Side-chain swaps in a minibinder for a winged helix-turn-helix regulator

The target was a winged helix-turn-helix transcriptional regulator from Actinomycetota, with this sequence: MDALQVIAEPRRRQILSLIWDRELPAAEIAAEFDVTFGAVSQHLAVLREAEFVSVRKDGNKRYYRADQDRLAPFKDVLEAMWGAALRELADNIESDEGTA

The site was mostly helical and drew on two parts of the target chain, one near the N-terminus and a longer one toward the C-terminus. Both mixed nonpolar side chains with polar and charged ones.

The binder had 93 residues and four helices, and it began as: SLEFAEYFPSPELRELGREMEEIMRELPGASPEEREELRRRARELARRALRLPERNPFVQFGVLILLAGYYALFVDKEKGEELARRVEEAYRQ

Co-folded model of the target and the binder:
């Protein structure tokens, strides 16, 4: 399965966002989305095979974290676009006399 | 329910997306007064999205999509649609 097919699934994107800069065991990931442990485990297996997540074992627990280096091309393009989007909104806010 | 917002990765972002979808549904046929209220609501959603502290690319993608929607509906249709295309192209790569 190529990278586009892996991240086309919305649940896998939600999982990657949740564990982007922290580690969680599968049970806590499942609890966040109110889905079964089995459903999350299947998504994590796909993500792990694609190397989008890394696994750290501590005793009998597995902690999952997004592999930011593996996803760097996606990250870098969006970060470059982020600054442009903020500039467009700043111009809109000034024209609308926006106040908080 | 609308499926677009369910693609967003965090609970707060999903709520903002659902509110924007509601605005989009109400906009056709809105009176001038109703349209201005919808604009104010959409602008506030865009401001809330910008204030999310999240740095991960999946949240950034959702924020940029919401901003493009606000821009296309209420500010400049061509620029908003161009921003949406650029965000979606980045997603493919």
């Amino acid at each position: 399965m190529d990278a586009l097919q892996v991240i086309a699934e919305p649940r896998r994107r939600q999982i990657l966002s949740l564990i982007w800069d922290r580690e969680l065991p599968a049970a806590e990931i499942a609890a966040e989305f109110d889905v079964t442990f089995g459903a999350v485990s299947q998504h994590l297996a796909v993500l792990r095979e694609a190397e989008f997540v890394s696994v750290r074992k501590d005793g009998n627990k597995r902690y999952y974290r997004a592999d930011q280096d593996r996803l760097a091309p996606f990250k870098d393009v969006l970060e470059a676009m982020w600054g442009a989007a903020l500039r467009e909104l700043a111009d809109n806010i000034e024209s609308d006399e926006g106040t908080a | 329910s609308l499926e677009f917002a369910e693609y967003f990765p965090s609970p707060e972002l999903r709520e903002l997306g659902r509110e924007m979808e509601e605005i989009m549904r109400e906009l056709p046929g809105a009176s001038p007064e109703e349209r201005e209220e919808l604009r104010r609501r959409a602008r506030e959603l865009a401001r809330r999205a910008l204030r999310l502290p999240e740095r991960n690319p999946f949240v950034q993608f959702g924020v940029l999509i919401l901003l493009a929607g606000y821009y296309a509906l209420f500010v400049d249709k061509e620029k908003g649609e161009e921003l949406a295309r650029r965000v979606e192209e980045a997603y493919r790569q």

All the structures and effects here came from computation, and none was measured in the laboratory. A script chose the swaps, and each mutant was compared with the working design, meaning the best one up to that point. Swaps were always in the binder, and I will mark target residues as such. The starting binder could not be placed reliably on the target, so none of its residues had dependable contacts.

The first mutant was Glu6→Arg + Phe58→Leu + Tyr71→His, which changed one loop residue and two aromatics in helix 3. It scored below the starting design, and its placement was still uncertain. Losing nonpolar surface may have mattered, but this mutant could not separate the three swaps.

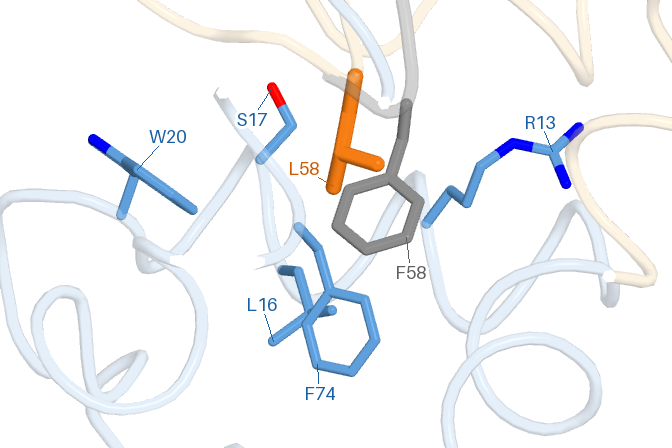
Phe58→Leu, with the old side chain in gray, the new one in orange, and target Arg13, Leu16, Ser17, Trp20 and Phe74 in blue. Throughout, dashed lines are the polar contacts of just the one model drawn; the text goes by what most predictions agree on, which may be fewer bonds.

Glu6→Arg was then tried alone, reversing a charge in the loop. It was predicted to be neutral, and no clear binding mode emerged. That suggested the previous loss had come from one or both of the helix 3 swaps.

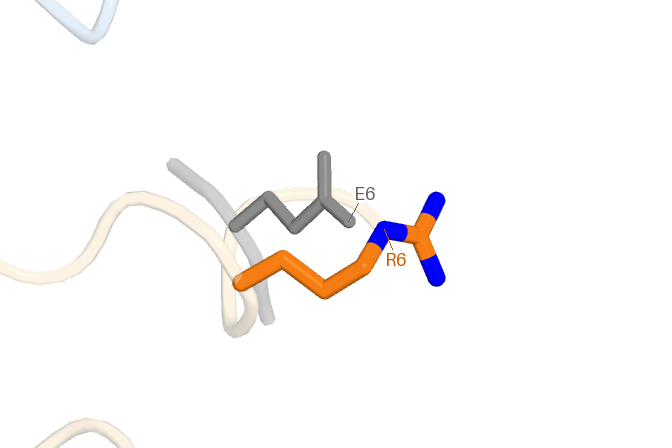
Glu6→Arg, with no target residue near enough to draw.

Asn56→Gly removed a side chain from the loop just before helix 3. Predicted affinity fell. There were no trustworthy contacts to explain why, although an asparagine amide can make hydrogen bonds that glycine cannot replace.

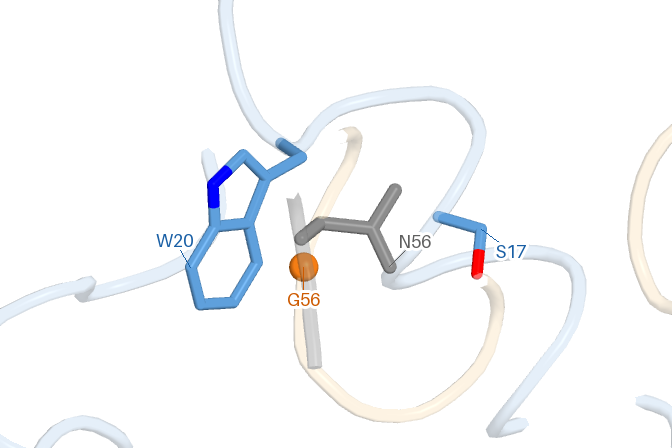
Asn56→Gly beside target Ser17 and Trp20.

Arg43→Asn + Pro57→Asp + Tyr70→Ser put short, hydrophilic side chains at one position in helix 2 and two in helix 3. This mutant was inferior by the score and had no settled position on the target. Removing a long side chain and two rings may have left less to pack with.

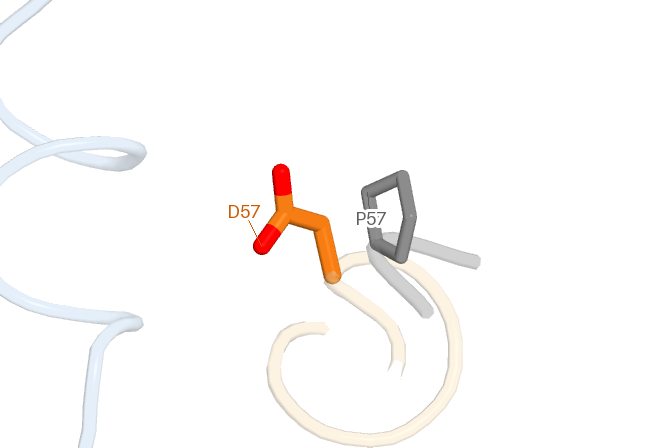
Pro57→Asp, with the old binder laid onto the new pose and no target residue close enough to show.

Arg43→Ser + Pro57→Gln + Phe58→Gly changed two of those positions again and removed the neighbouring phenyl ring. The combination was predicted to be deleterious, with the docking unresolved. Glycine offers little surface and tends to weaken helices, but I cannot single it out as the cause.

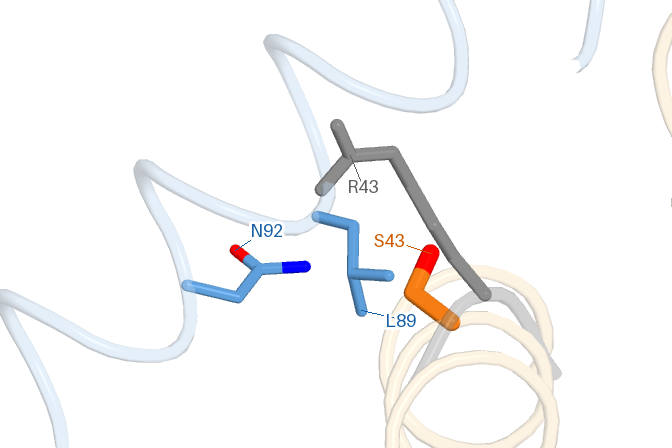
Arg43→Ser near target Leu89 and Asn92, with the old binder superimposed on the new pose.

In helix 4, Tyr91→Asp exchanged a large aromatic for a small acid. The score stayed about level. The binder still lacked a reliable placement, so simply removing this ring seemed to achieve little.

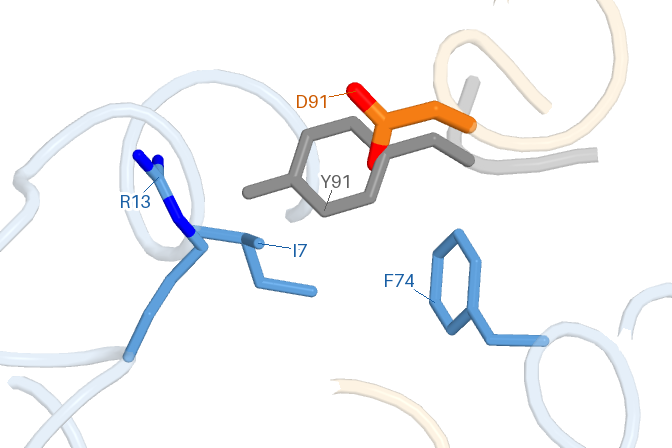
Tyr91→Asp with target Ile7, Arg13 and Phe74.

Asn56→Asp kept the shape of the loop residue but gave it a negative charge. It scored below the working design, again without a credible complex. Aspartate lacks the side-chain hydrogen-bond donor of asparagine, which was one possible reason.

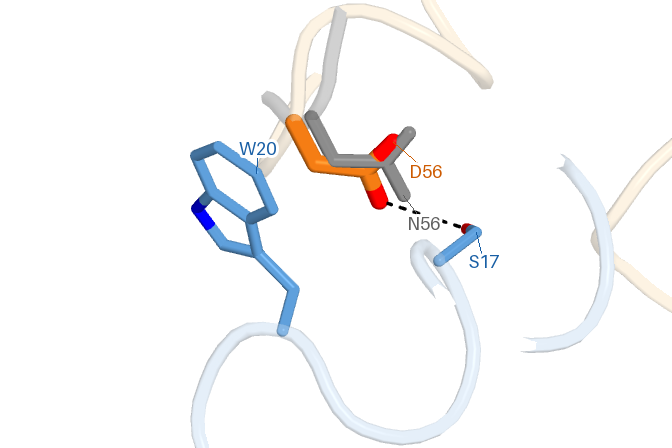
Asn56→Asp next to target Ser17 and Trp20.

Tyr7→Phe + Ala90→Arg + Tyr91→Phe removed two hydroxyls, in the early loop and helix 4, and added a long cation to that helix. Predicted affinity was essentially unchanged, and the pose remained doubtful. The swaps may each have mattered little, or they may have offset one another.

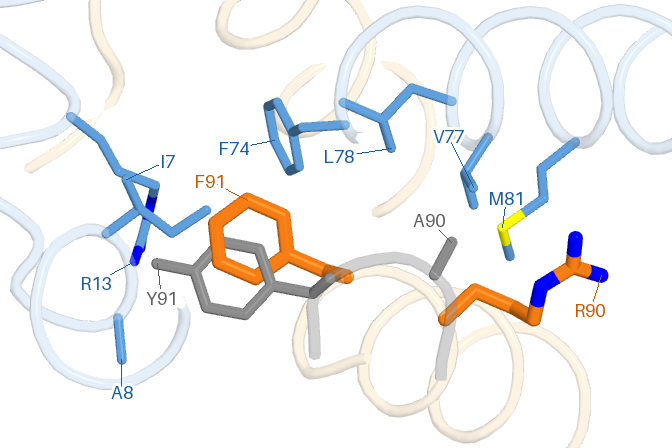
Tyr91→Phe + Ala90→Arg among target residues including Ile7, Arg13, Phe74 and Met81.

Asn56→Leu put a hydrocarbon of similar size in place of the amide. The result was inferior by the score, with no contacts I could rely on. Glycine, aspartate and leucine had now all lost to asparagine, which suggested that its neutral, polar amide suited this loop.

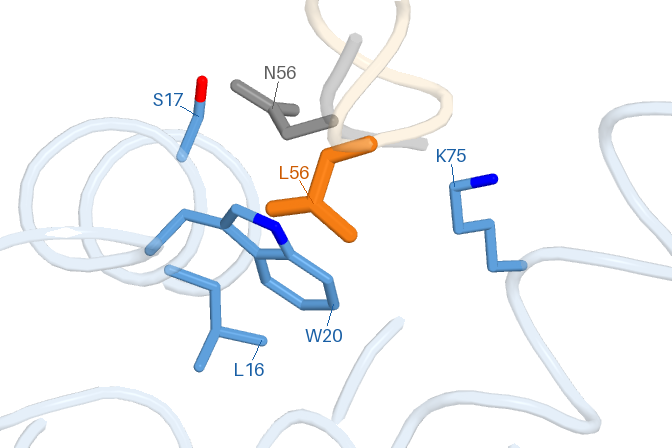
Asn56→Leu with target Leu16, Ser17, Trp20 and Lys75.

Pro9→Ile replaced a rigid loop residue with a branched, nonpolar one. Predicted affinity dropped. Since neither version docked convincingly, the contacts offered no explanation.

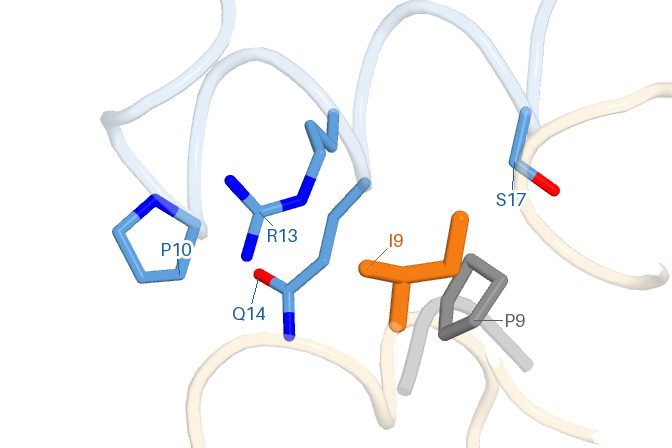
Pro9→Ile alongside target Pro10, Arg13, Gln14 and Ser17.

Arg86→Asp reversed a charge on helix 4. This swap was predicted to be neutral and left the binding mode undefined. In this background, the sign of that charge appeared unimportant.

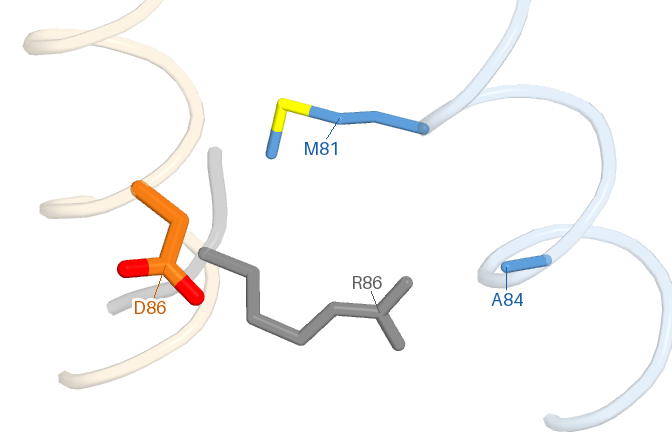
Arg86→Asp near target Met81 and Ala84.

Glu6→Ala + Arg18→Ala + Glu78→Arg redistributed charge over the early loop, helix 1 and helix 4. It scored about the same, and its position on the target was no clearer. These charges were perhaps not the limiting factor, and the starting sequence remained the working design.

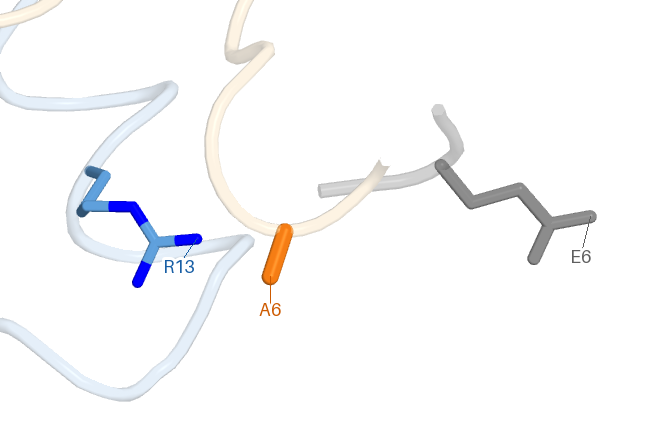
Glu6→Ala and target Arg13, with the old binder overlaid on the new pose.

Tyr91→Leu put a branched aliphatic side chain in place of the helix 4 tyrosine, which had no established partners. Predicted affinity rose sharply, and this became the working design. The binder now took up a well-defined pose, with Leu91 against target Ile7, Arg13 and Phe74, touching both parts of the site.

Why leucine? Those partners offered an aliphatic side chain, the hydrocarbon stem of an arginine and a ring, all suitable for nonpolar packing. Aspartate had brought no gain here, and neither had phenylalanine, though it came with two other swaps. My inference is that the spot suited something nonpolar but smaller than an aromatic.

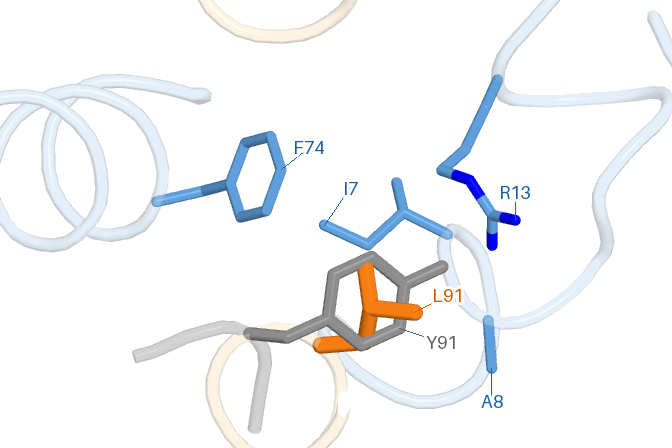
Tyr91→Leu with target Ile7, Ala8, Arg13 and Phe74.

On that background, Leu83→Met changed a helix 4 residue that only grazed target Ala85 and Leu89. The mutant was superior by the score, so Met83 was carried forward with Leu91. The methionine itself had no consistent contact with the target, but its surroundings changed. Binder Leu50 left target Ala90 for target Trp82, binder Leu64 and Leu67 picked up target Met81 and Ala85 respectively, and binder Tyr71 lost target Leu89. The benefit may therefore have been indirect, with flexible methionine letting the helices settle differently.

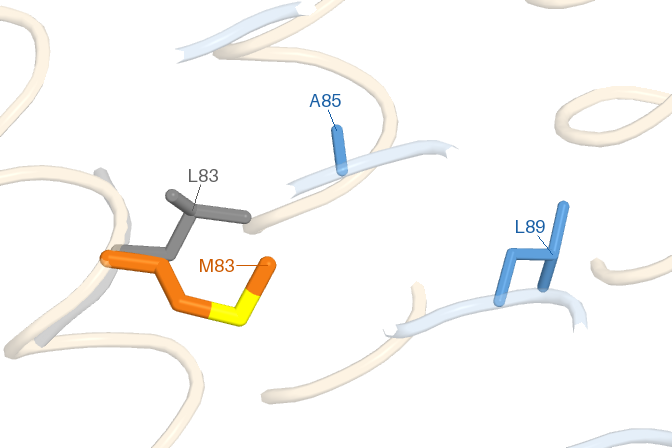
Leu83→Met beside target Ala85 and Leu89.

Next came Arg39→Pro + Leu67→Asn + Ala90→Leu. Binder Arg39, in helix 2, had no regular partner on the target, Leu67 in helix 3 lay against target Ala85 and Leu89, and Ala90 in helix 4 touched target Phe74. This mutant scored far below the working design and was dropped. The defined pose was gone. Proline could have disrupted helix 2, and asparagine put a polar group into a nonpolar contact, but no swap was tested separately.

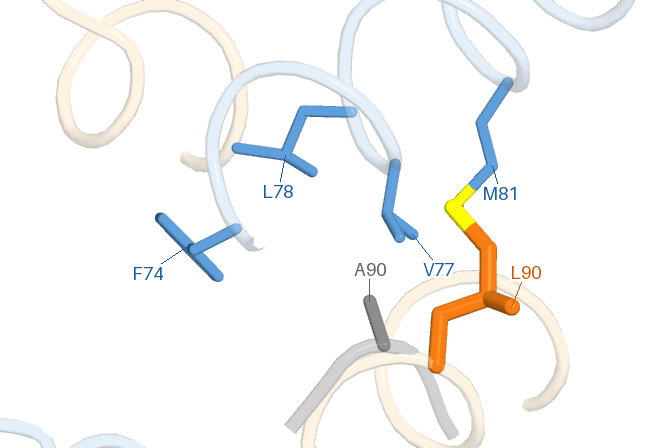
Ala90→Leu facing target Phe74, Val77, Leu78 and Met81.

Gln60→Tyr altered a helix 3 residue that rested on target Leu78 and Trp82. It was predicted to be strongly deleterious, so glutamine stayed. Again the binder could no longer be placed reliably. Nonpolar neighbours do not guarantee room for a ring, and rigid tyrosine may have crowded a space that glutamine could bend to fit.

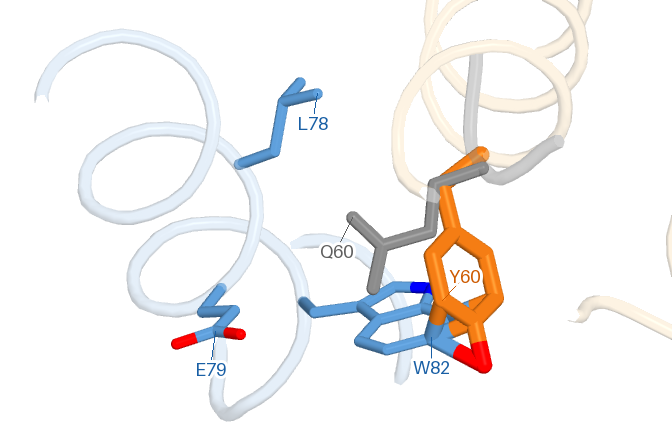
Gln60→Tyr with target Leu78, Glu79 and Trp82.

Pro9→Val + Phe61→Leu + Ala90→Trp changed three interface residues. In the binder, Pro9 had touched target Gln14 and Ser17, Phe61 in helix 3 had met target Phe74 and Leu78, and Ala90 had reached only target Phe74. The combination was predicted to be beneficial, and all three swaps were kept. Val9 retained the proline's partners and added target Arg13, while Leu61 merely brushed target Arg13 and Leu78. Trp90 spread across target Leu4, Phe74, Val77, Leu78 and Met81.

The pose also shifted. Binder Glu6 gained a salt bridge to target Arg13, binder Arg43 hydrogen-bonded to the backbone of target Ile93, and binder Ala46 packed against that same isoleucine. In exchange, binder Leu50 lost target Trp82 and Leu89, and binder Leu64 lost target Met81. Plausibly the broad indole covered a nonpolar patch while the smaller residue at 61 made room. No single swap can take the credit, however, and valine's close relative isoleucine had scored below proline at position 9 in the starting background.

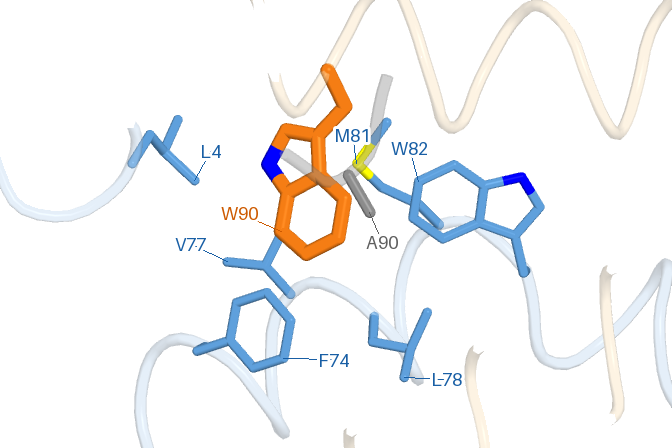
Ala90→Trp with target Leu4, Phe74, Val77, Leu78, Met81 and Trp82, the old binder laid onto the new pose.

That mutant was the best design overall. It carried Pro9→Val + Phe61→Leu + Leu83→Met + Ala90→Trp + Tyr91→Leu, scored far above the start and had a confidently predicted interface. Its sequence was: SLEFAEYFVSPELRELGREMEEIMRELPGASPEEREELRRRARELARRALRLPERNPFVQLGVLILLAGYYALFVDKEKGEEMARRVEEWLRQ

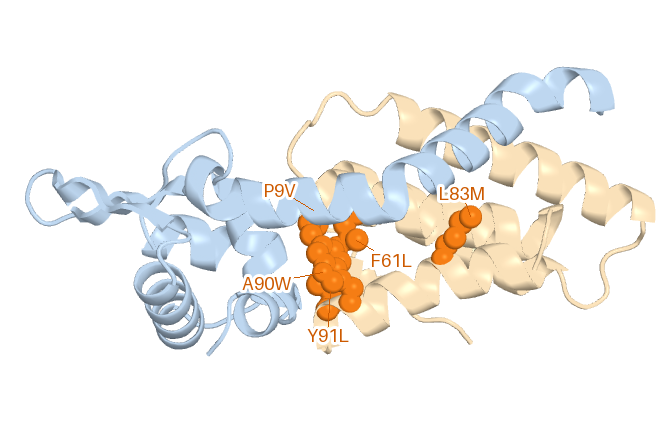
The final complex, with the target in pale blue, the binder in pale orange and the side chains that differ from the start as orange spheres.

So what did this target want from a binder? The predictions favored well-fitted nonpolar side chains on helix 4. Leucine at 91 gave the one large gain, although it was no longer among the contacts after the pose shifted. In the final model, binder Trp90 covered the patch around target Phe74 and Leu78, binder Met83 reached target Ala85 and Leu89, and binder Arg86 and Val87 lay against target Trp82.

Helix 3 supplied much of the remaining packing, though the evidence there was mainly structural. Binder Pro57 and Phe58 both met target Trp20 and Phe74, Leu64 met target Trp82, and Leu67, Tyr70 and Tyr71 lined the stretch around target Leu89 and Ile93. Polar partners completed the modelled interface. Binder Asn56 hydrogen-bonded to target Ser17, consistent with the preference for its amide. Salt bridges joined binder Glu6 to target Arg13, binder Arg39 and Arg43 to target Asp96, binder Arg47 to target Glu94, and binder Lys79 to target Glu88.

The predictions argued against tyrosine at binder position 60, against glycine, aspartate or leucine at 56, and against isoleucine at 9 in the starting design. More tentatively, because those swaps came in groups, they disfavored shrinking Phe58, making Leu67 polar or putting proline into helix 2. They favored a nonpolar face on helices 3 and 4, with leucine at 91, methionine at 83 and tryptophan at 90 alongside leucine at 61, bordered by charges complementary to the target's.